Scientist: The target is a four-helix bundle protein from Flavobacteriaceae: MRNFRKLDIWNEARFLAKEVYLVSSKLPSSEQFGLISQINRCVISIPANIAEGSAKDSQKDFIRFLQISLGSAFELESHLILCIELNFFNENDLNLTIDKVQVLQKRISALIKYNQNSTLTL

The starting binder is this nanobody: EVQLQESGGGLVQAGGSLRLSCAASGSISSALMVGWYRQAPGKQREVVAVIFFDGDTHYVDSVKGRFTISRDNAKNTVYLQMNSLKPEDTAVYYCNVEDANPRGESEWGKGTLVTVSS

Computed backbone of the complex, before any changes:
């Protein structure tokens, strides 16, 4: 069992969630049950699945929850791009946030690959 | 616990080059990722460039083609070659080495200041 509070990807994910909540709060109230709800749901799922996976004894289960977290990070990027395409934000408003999401995707993916490549080194 | 020390910053004219170094007190060969970050006054710390354990890299769009991250595992050192520097690259630059396994809290060092004058 891992201490998720020491995982850098968990800490980066929770900082990203704070930033994304500020972004979604600027969407029009007509999106309360649309994009606001969907963005907030997927961004909180990223750190939540990292934390849940850390409680698992098996490496296979840890990888499975990291894959769920990675899926939520891809969903978040799709929603942010849609916000630009729907003219709720211009590209300059979100490009730094999207870059952070993309870096987080790569970080989660790297941890998955690391655990998949692990043998009996422990 | 790996300790990190950044160096190589300074004042440089726009269009110039600098090479930043990050010396680690221990092995970096097994790190999940190594990277360079920067923070300009009044702005959030942002990723500049990272190398993952499998050799994959990521660069923020504003530095692609100008900056190159590299590492020397034998010297436990991470480098950032910065070419074609612009005034907007002015920031304190930090390195970080991230472990795949839990360790103590990550601490950011003092960084190294890069100032690019027009």
């Amino acid at each position: 069992m891992r201490n998720f509070r020491k995982l850098d990807i968990w800490n980066e994910a929770r900082f990203l969630a704070k930033e994304v909540y500020l972004v979604s709060s600027k969407l029009p109230s007509s999106e309360q049950f649309g994009l606001i709800s969907q963005i907030n749901r997927c961004v909180i799922s990223i750190p939540a699945n990292i934390a849940e996976g850390s409680a698992k004894d098996s490496q296979k289960d840890f990888i499975r929850f990291l894959q769920i977290s990675l899926g939520s990070a891809f969903e978040l990027e799709s929603h942010l791009i849609l916000c630009i395409e729907l003219n709720f934000f211009n590209e300059n408003d979100l490009n730094l946030t999207i870059d952070k999401v993309q870096v987080l995707q790569k970080r989660i993916s790297a941890l998955i690959k690391y655990n998949q490549n692990s043998t009996l080194t422990l | 616990e790996v300790q990190l020390q950044e160096s190589g910053g300074g004042l440089v004219q726009a269009g110039g080059s600098l090479r930043l170094s990050c010396a680690a007190s221990g092995s970096i060969s097994s790190a999940l990722m190594v990277g360079w970050y920067r923070q300009a006054p009044g702005k959030q710390r942002e990723v500049v460039a990272v190398i993952f354990f499998d050799g994959d890299t990521h660069y923020v769009d504003s530095v692609k083609g100008r900056f190159t991250i590299s590492r020397d595992n034998a010297k436990n050192t991470v480098y950032l070659q910065m070419n074609s520097l612009k005034p907007e690259d002015t920031a304190v630059y930090y390195c970080n080495v991230e472990d795949a396994n839990p360790r103590g809290e990550s601490e950011w060092g003092k960084g190294t200041l890069v100032t690019v004058s027009s």

With each chain numbered sequentially, how does it sit?

Colleague: Mainly along one helix. Binder Leu32, Phe52 and Phe53 cover target Ala110 and its neighbors, while binder Asp54 and Glu98 form salt bridges with target Lys113 and Arg107. All structures and binding outcomes here are computed, and none has been tested experimentally.

Scientist: In CDR2, His58 hydrogen-bonds to target Asp99 and rests on Val103 and Lys106. Is predicted binding preserved with H58F?

Colleague: Preserved and improved, so this becomes the baseline. Phe58 gives up the hydrogen bond but lies against target Gln102, Val103 and Lys106, and binder Asp56 gains a salt bridge to that lysine. The patch seems to favor nonpolar packing.

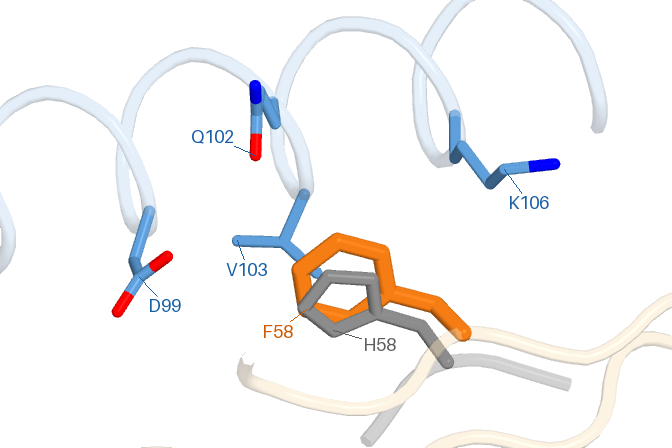
H58F beside target Asp99, Gln102, Val103 and Lys106, with the old side chain gray, the new one orange and target residues blue. In every panel, a dashed line is a polar contact in that particular model; the discussion ignores those that don't recur across predictions.

Scientist: In CDR3, Ala100 touches target Tyr114, and Asn101 grazes Arg2 and Tyr114. Rate A100D+N101K: helps, hurts, or neutral?

Colleague: It's predicted to hurt. Asp100 pairs with target Arg2 and touches Leu111 and Tyr114, but Lys101 finds no steady partner. Binder Pro102 and Arg103 lose contacts with target Leu7 and Lys6, respectively, which may outweigh the gain.

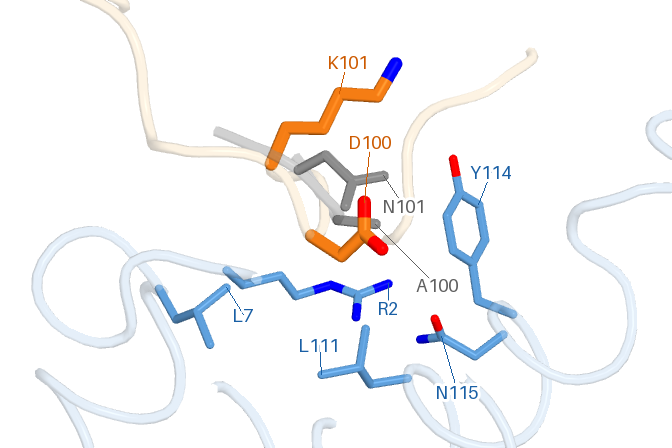
A100D+N101K near target Arg2, Leu7, Leu111 and Tyr114.

Scientist: Leu32 in CDR1 contacts target Ala110, Leu111 and Tyr114, while the binder's Asp99 has no steady contact. Tell me if L32V+D99E compromises binding.

Colleague: Yes, in the model. Val32 keeps the same partners and Glu99 still has none. Hydrogen bonds appear elsewhere and binder Arg103 loses one, so the contacts give no clear explanation.

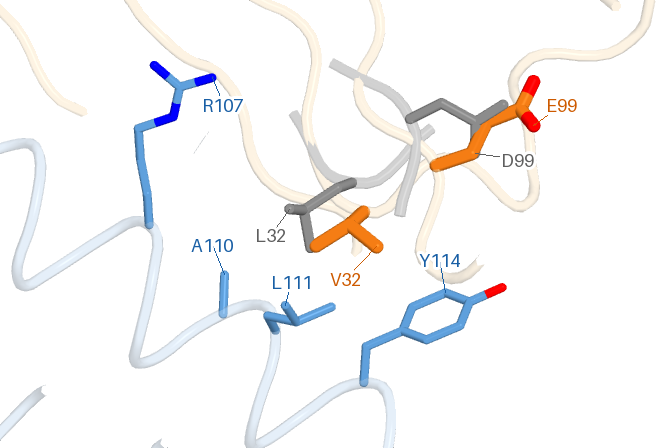
L32V+D99E with target Arg107, Ala110, Leu111 and Tyr114.

Scientist: Phe53 in CDR2 lies against target Ala110, Lys113 and Tyr114, and Ala100 also touches that tyrosine. Classify F53G+A100D for affinity: enhancing, neutral, or detrimental?

Colleague: Strongly detrimental, by prediction, with no reliable binding arrangement. Losing the ring plausibly strips away important packing, though both substitutions could contribute.

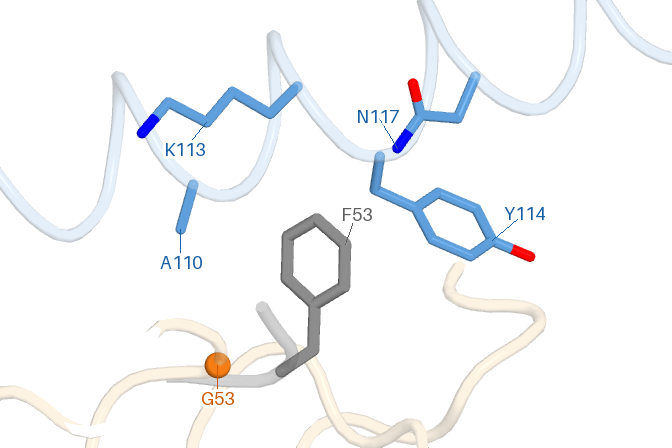
F53G near target Ala110, Lys113 and Tyr114.

Scientist: Asp56 in CDR2 has that salt bridge to target Lys106. What is the expected outcome of D56N?

Colleague: Probably much weaker binding, and the model can't place the nanobody with confidence. Asparagine is similar in size but neutral, so the charge is likely what matters.

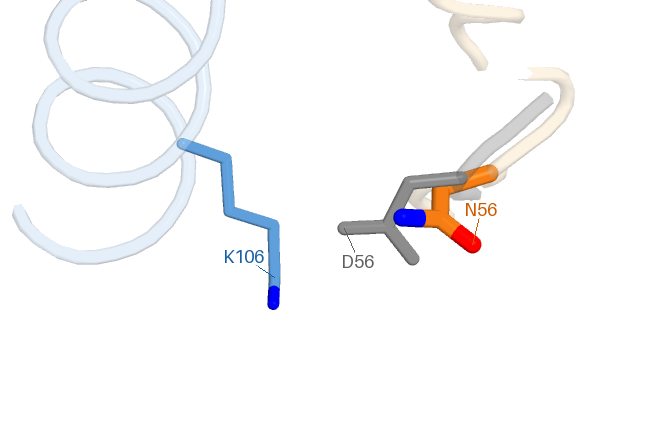
D56N beside target Lys106.

Scientist: Glu98 in CDR3 pairs with target Arg107 but presses against the like-charged Asp8. Is binding preserved with E98H?

Colleague: No, predicted binding drops sharply and the docking becomes uncertain. Histidine removes the repulsion but also the salt bridge, and its ring may fit poorly here.

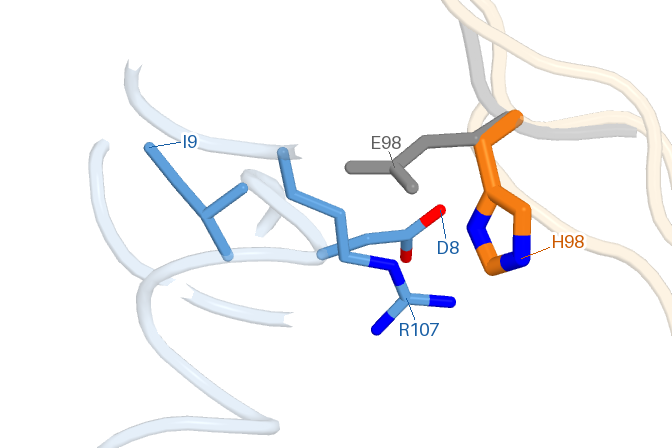
E98H laid onto the earlier design's pose, with target Asp8, Ile9 and Arg107.

Scientist: Ser30 in CDR1 brushes target Tyr114, and Pro102 in CDR3 rests on Lys6 and Leu7. How does S30I+P102M rate?

Colleague: It hurts modeled binding. Ile30 makes no lasting contact, Met102 lies on target Leu7 and Leu111, and binder Arg103 loses its backbone hydrogen bond to target Lys6. Proline may have helped shape the loop.

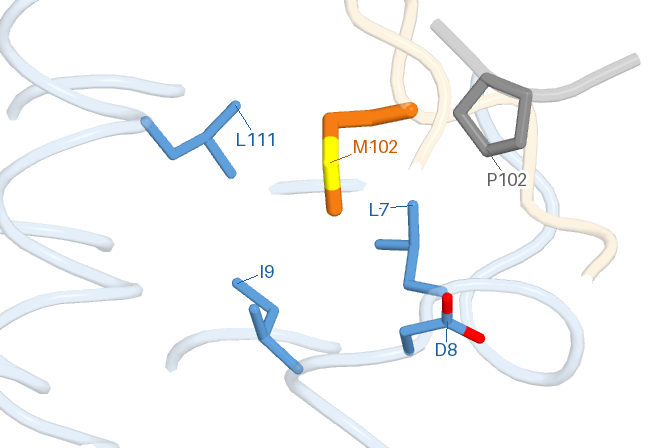
P102M near target Leu7 and Leu111, with the old binder laid onto the new pose.

Scientist: Phe58 covers target Gln102, Val103 and Lys106, while Asn101 only skims Arg2 and Tyr114. Does F58N+N101R compromise binding?

Colleague: Yes, severely, according to the prediction, which finds no convincing pose. A small polar residue probably can't replace the ring's packing, but the arginine may share the blame.

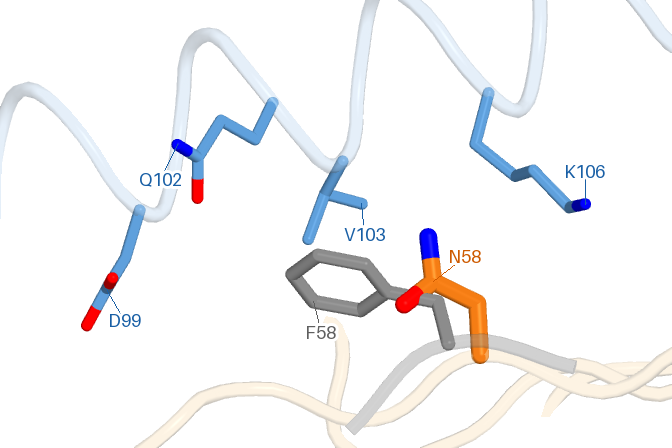
F58N with target Asp99, Gln102, Val103 and Lys106.

Scientist: Back to Ala100, on target Tyr114, and its lightly engaged neighbor Asn101. How would you classify A100D+N101G?

Colleague: Detrimental in the model. Asp100 hydrogen-bonds to target Tyr114, and Gly101 grazes Arg2. Binder Pro102 and Arg103 lose their hold on target Lys6 and Leu7, a likely cost.

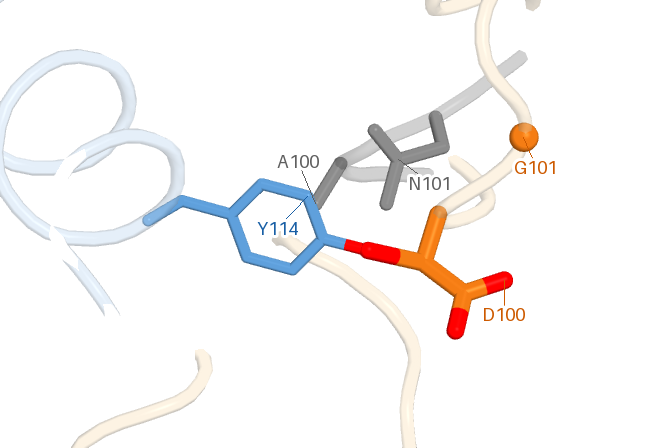
A100D+N101G beside target Tyr114, with the old binder laid onto the new pose.

Scientist: F58V+E98N changes the ring on target Val103 and the glutamate between Asp8 and Arg107. What should we expect?

Colleague: Probably greatly diminished binding, with no dependable pose. Valine offers less packing surface and asparagine can't form the salt bridge, but their effects can't be separated.

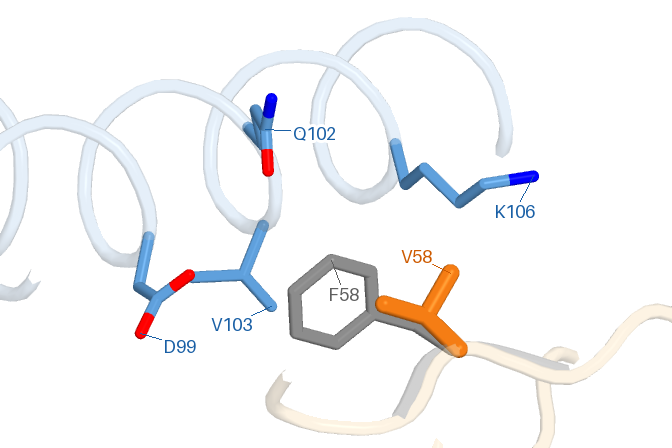
F58V laid onto the earlier design's pose, with target Asp99, Gln102, Val103 and Lys106.

Scientist: Does binding survive F53D, which replaces the ring on target Ala110, Lys113 and Tyr114?

Colleague: It's predicted to be far weaker, and no clear docking emerges. Even with target Lys113 nearby, this spot appears to need nonpolar bulk more than negative charge.

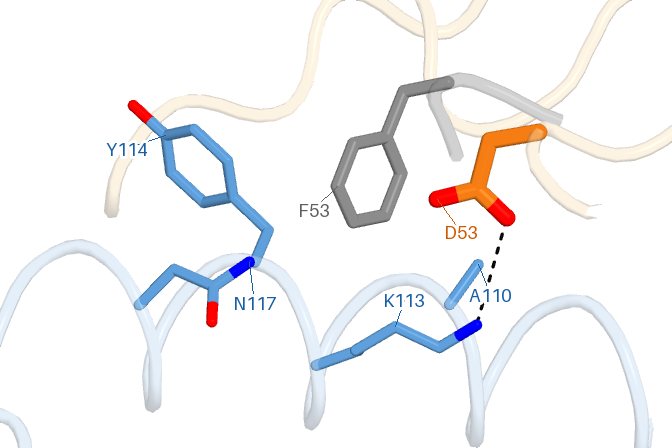
F53D near target Ala110, Lys113 and Tyr114.

Scientist: F53N+D56W changes that same ring and the aspartate paired with target Lys106. Helps, hurts, or neutral?

Colleague: It hurts badly in the prediction, leaving the placement unresolved. That fits the losses from single substitutions at both positions.

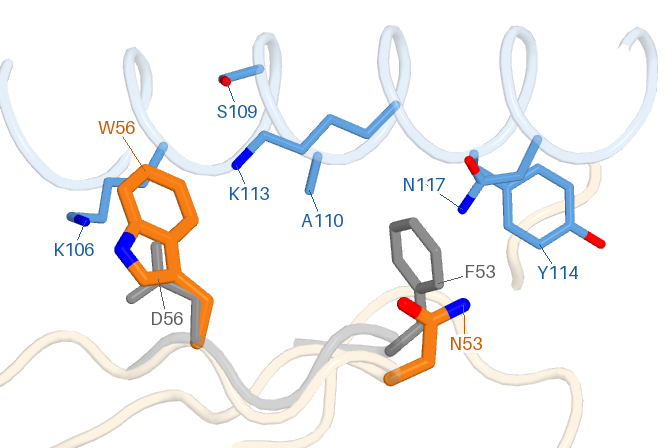
F53N+D56W laid onto the earlier design's pose, with target Lys106, Ala110, Lys113 and Tyr114.

Scientist: Phe52 in CDR2 contacts target Lys106, Arg107 and Ala110, and Glu98 sits against Asp8 and Arg107. Tell me if F52M+E98S compromises binding.

Colleague: It doesn't; it strengthens predicted binding and becomes the baseline. Met52 packs against target Lys106 and Ala110, Ser98 hydrogen-bonds to both Asp8 and Arg107, and binder Gly104 gains a backbone hydrogen bond to target Asp8. A small hydroxyl may satisfy both charges without repulsion, as histidine and asparagine apparently couldn't, though Met52 may contribute too.

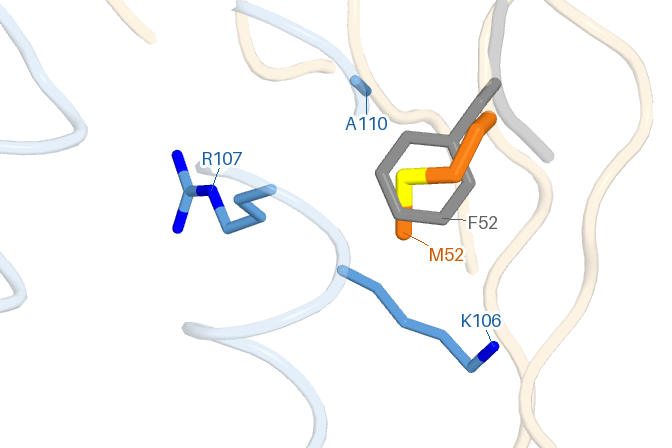
F52M with target Lys106, Arg107 and Ala110.

Scientist: Leu32 started out on target Ala110, Leu111 and Tyr114, and Asp54 in CDR2 pairs with Lys113. Is L32F+D54Y enhancing, neutral, or detrimental?

Colleague: Very detrimental, as modeled, with no trustworthy pose. A salt bridge is sacrificed, and two added rings may crowd the helix.

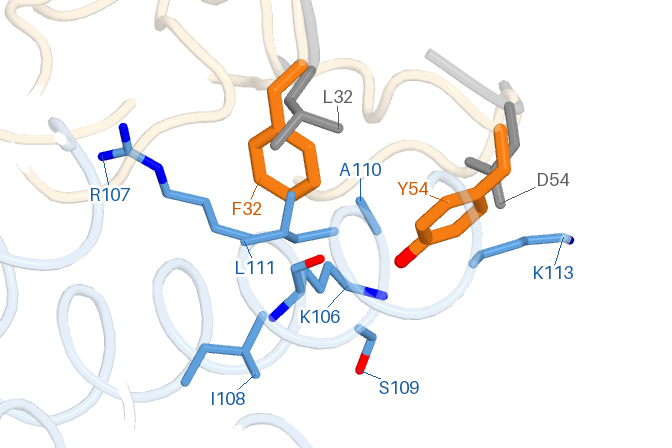
L32F+D54Y laid onto the earlier design's pose, with target Ala110, Leu111 and Lys113.

Scientist: In this baseline, neither Val34 in CDR1 nor Ala100 steadily touches the target. What is the expected outcome of V34M+A100D?

Colleague: Probably improved binding, making this the baseline. Asp100 forms a salt bridge with target Arg107, hydrogen-bonds to the backbone of Asp8 and Ile9, and touches Leu111, despite Asp8's nearby charge and the loss of binder Gly104's bond. The earlier Asp100 designs still had Glu98, so its removal may have freed the arginine. Met34 makes no steady contact but could act indirectly.

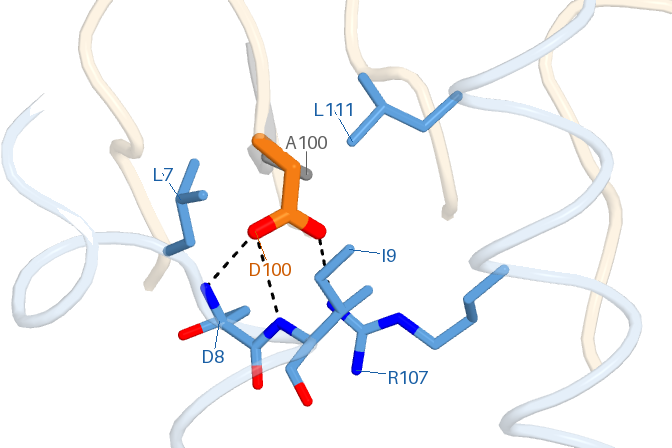
A100D with target Asp8, Ile9, Arg107 and Leu111.

Scientist: Leu32 now touches only target Tyr114, and Asp56 packs and pairs with Lys106. Is binding preserved with L32F+D56N?

Colleague: No, it's predicted to fall steeply. The pose shifts: Phe32 lands on target Lys106, Asn56 hydrogen-bonds to Asp8, and binder Asp100 loses contacts with that same target aspartate. The missing Lys106 salt bridge could be enough, since D56N alone also fared badly.

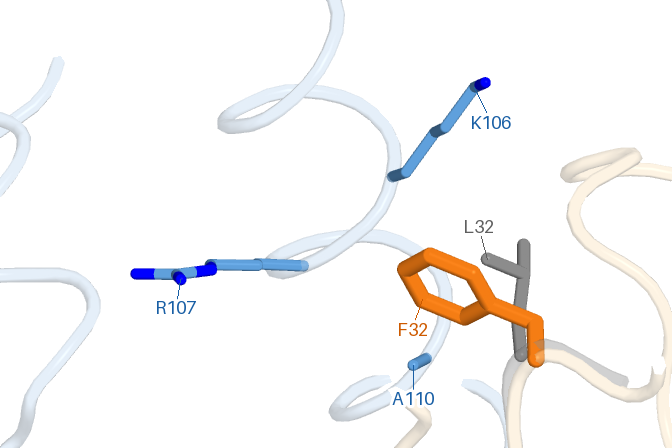
L32F near target Lys106, Arg107 and Ala110, with the old binder laid onto the new pose.

Scientist: Which design is best overall?

Colleague: The one carrying V34M+F52M+H58F+E98S+A100D, which has a confidently modeled interface and is predicted to bind far better than the start: EVQLQESGGGLVQAGGSLRLSCAASGSISSALMMGWYRQAPGKQREVVAVIMFDGDTFYVDSVKGRFTISRDNAKNTVYLQMNSLKPEDTAVYYCNVSDDNPRGESEWGKGTLVTVSS

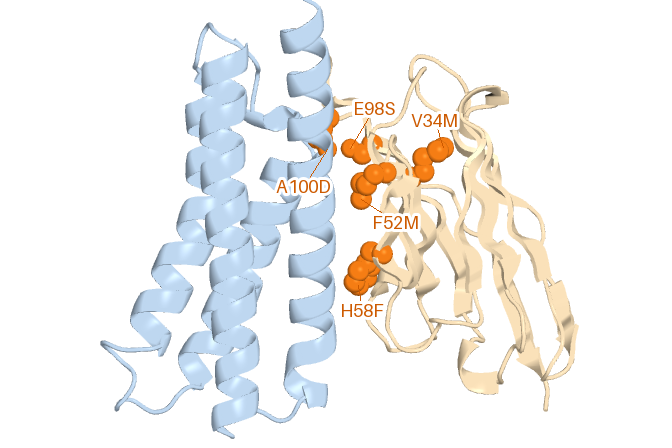
The final complex, with the target pale blue, the binder pale orange and side chains that differ from the start as orange spheres.

Scientist: So what does this target want?

Colleague: The predictions favor nonpolar packing along its helix: binder Phe58 over target Val103, Met52 and Phe53 around target Ala110, and Leu32 on target Tyr114. They favor acidic partners for its basic residues, with binder Asp56, Asp100 and Asp54 meeting target Lys106, Arg107 and Lys113, respectively. Between target Asp8 and Arg107, the small polar Ser98 suits the best design.

The clearest things to avoid are neutralizing binder Asp56, swapping Phe53 for a small or charged residue, and putting histidine at 98. Shrinking Phe58, resizing Leu32 and altering Asn101 or Pro102 also look unfavorable, though that evidence comes only from paired substitutions.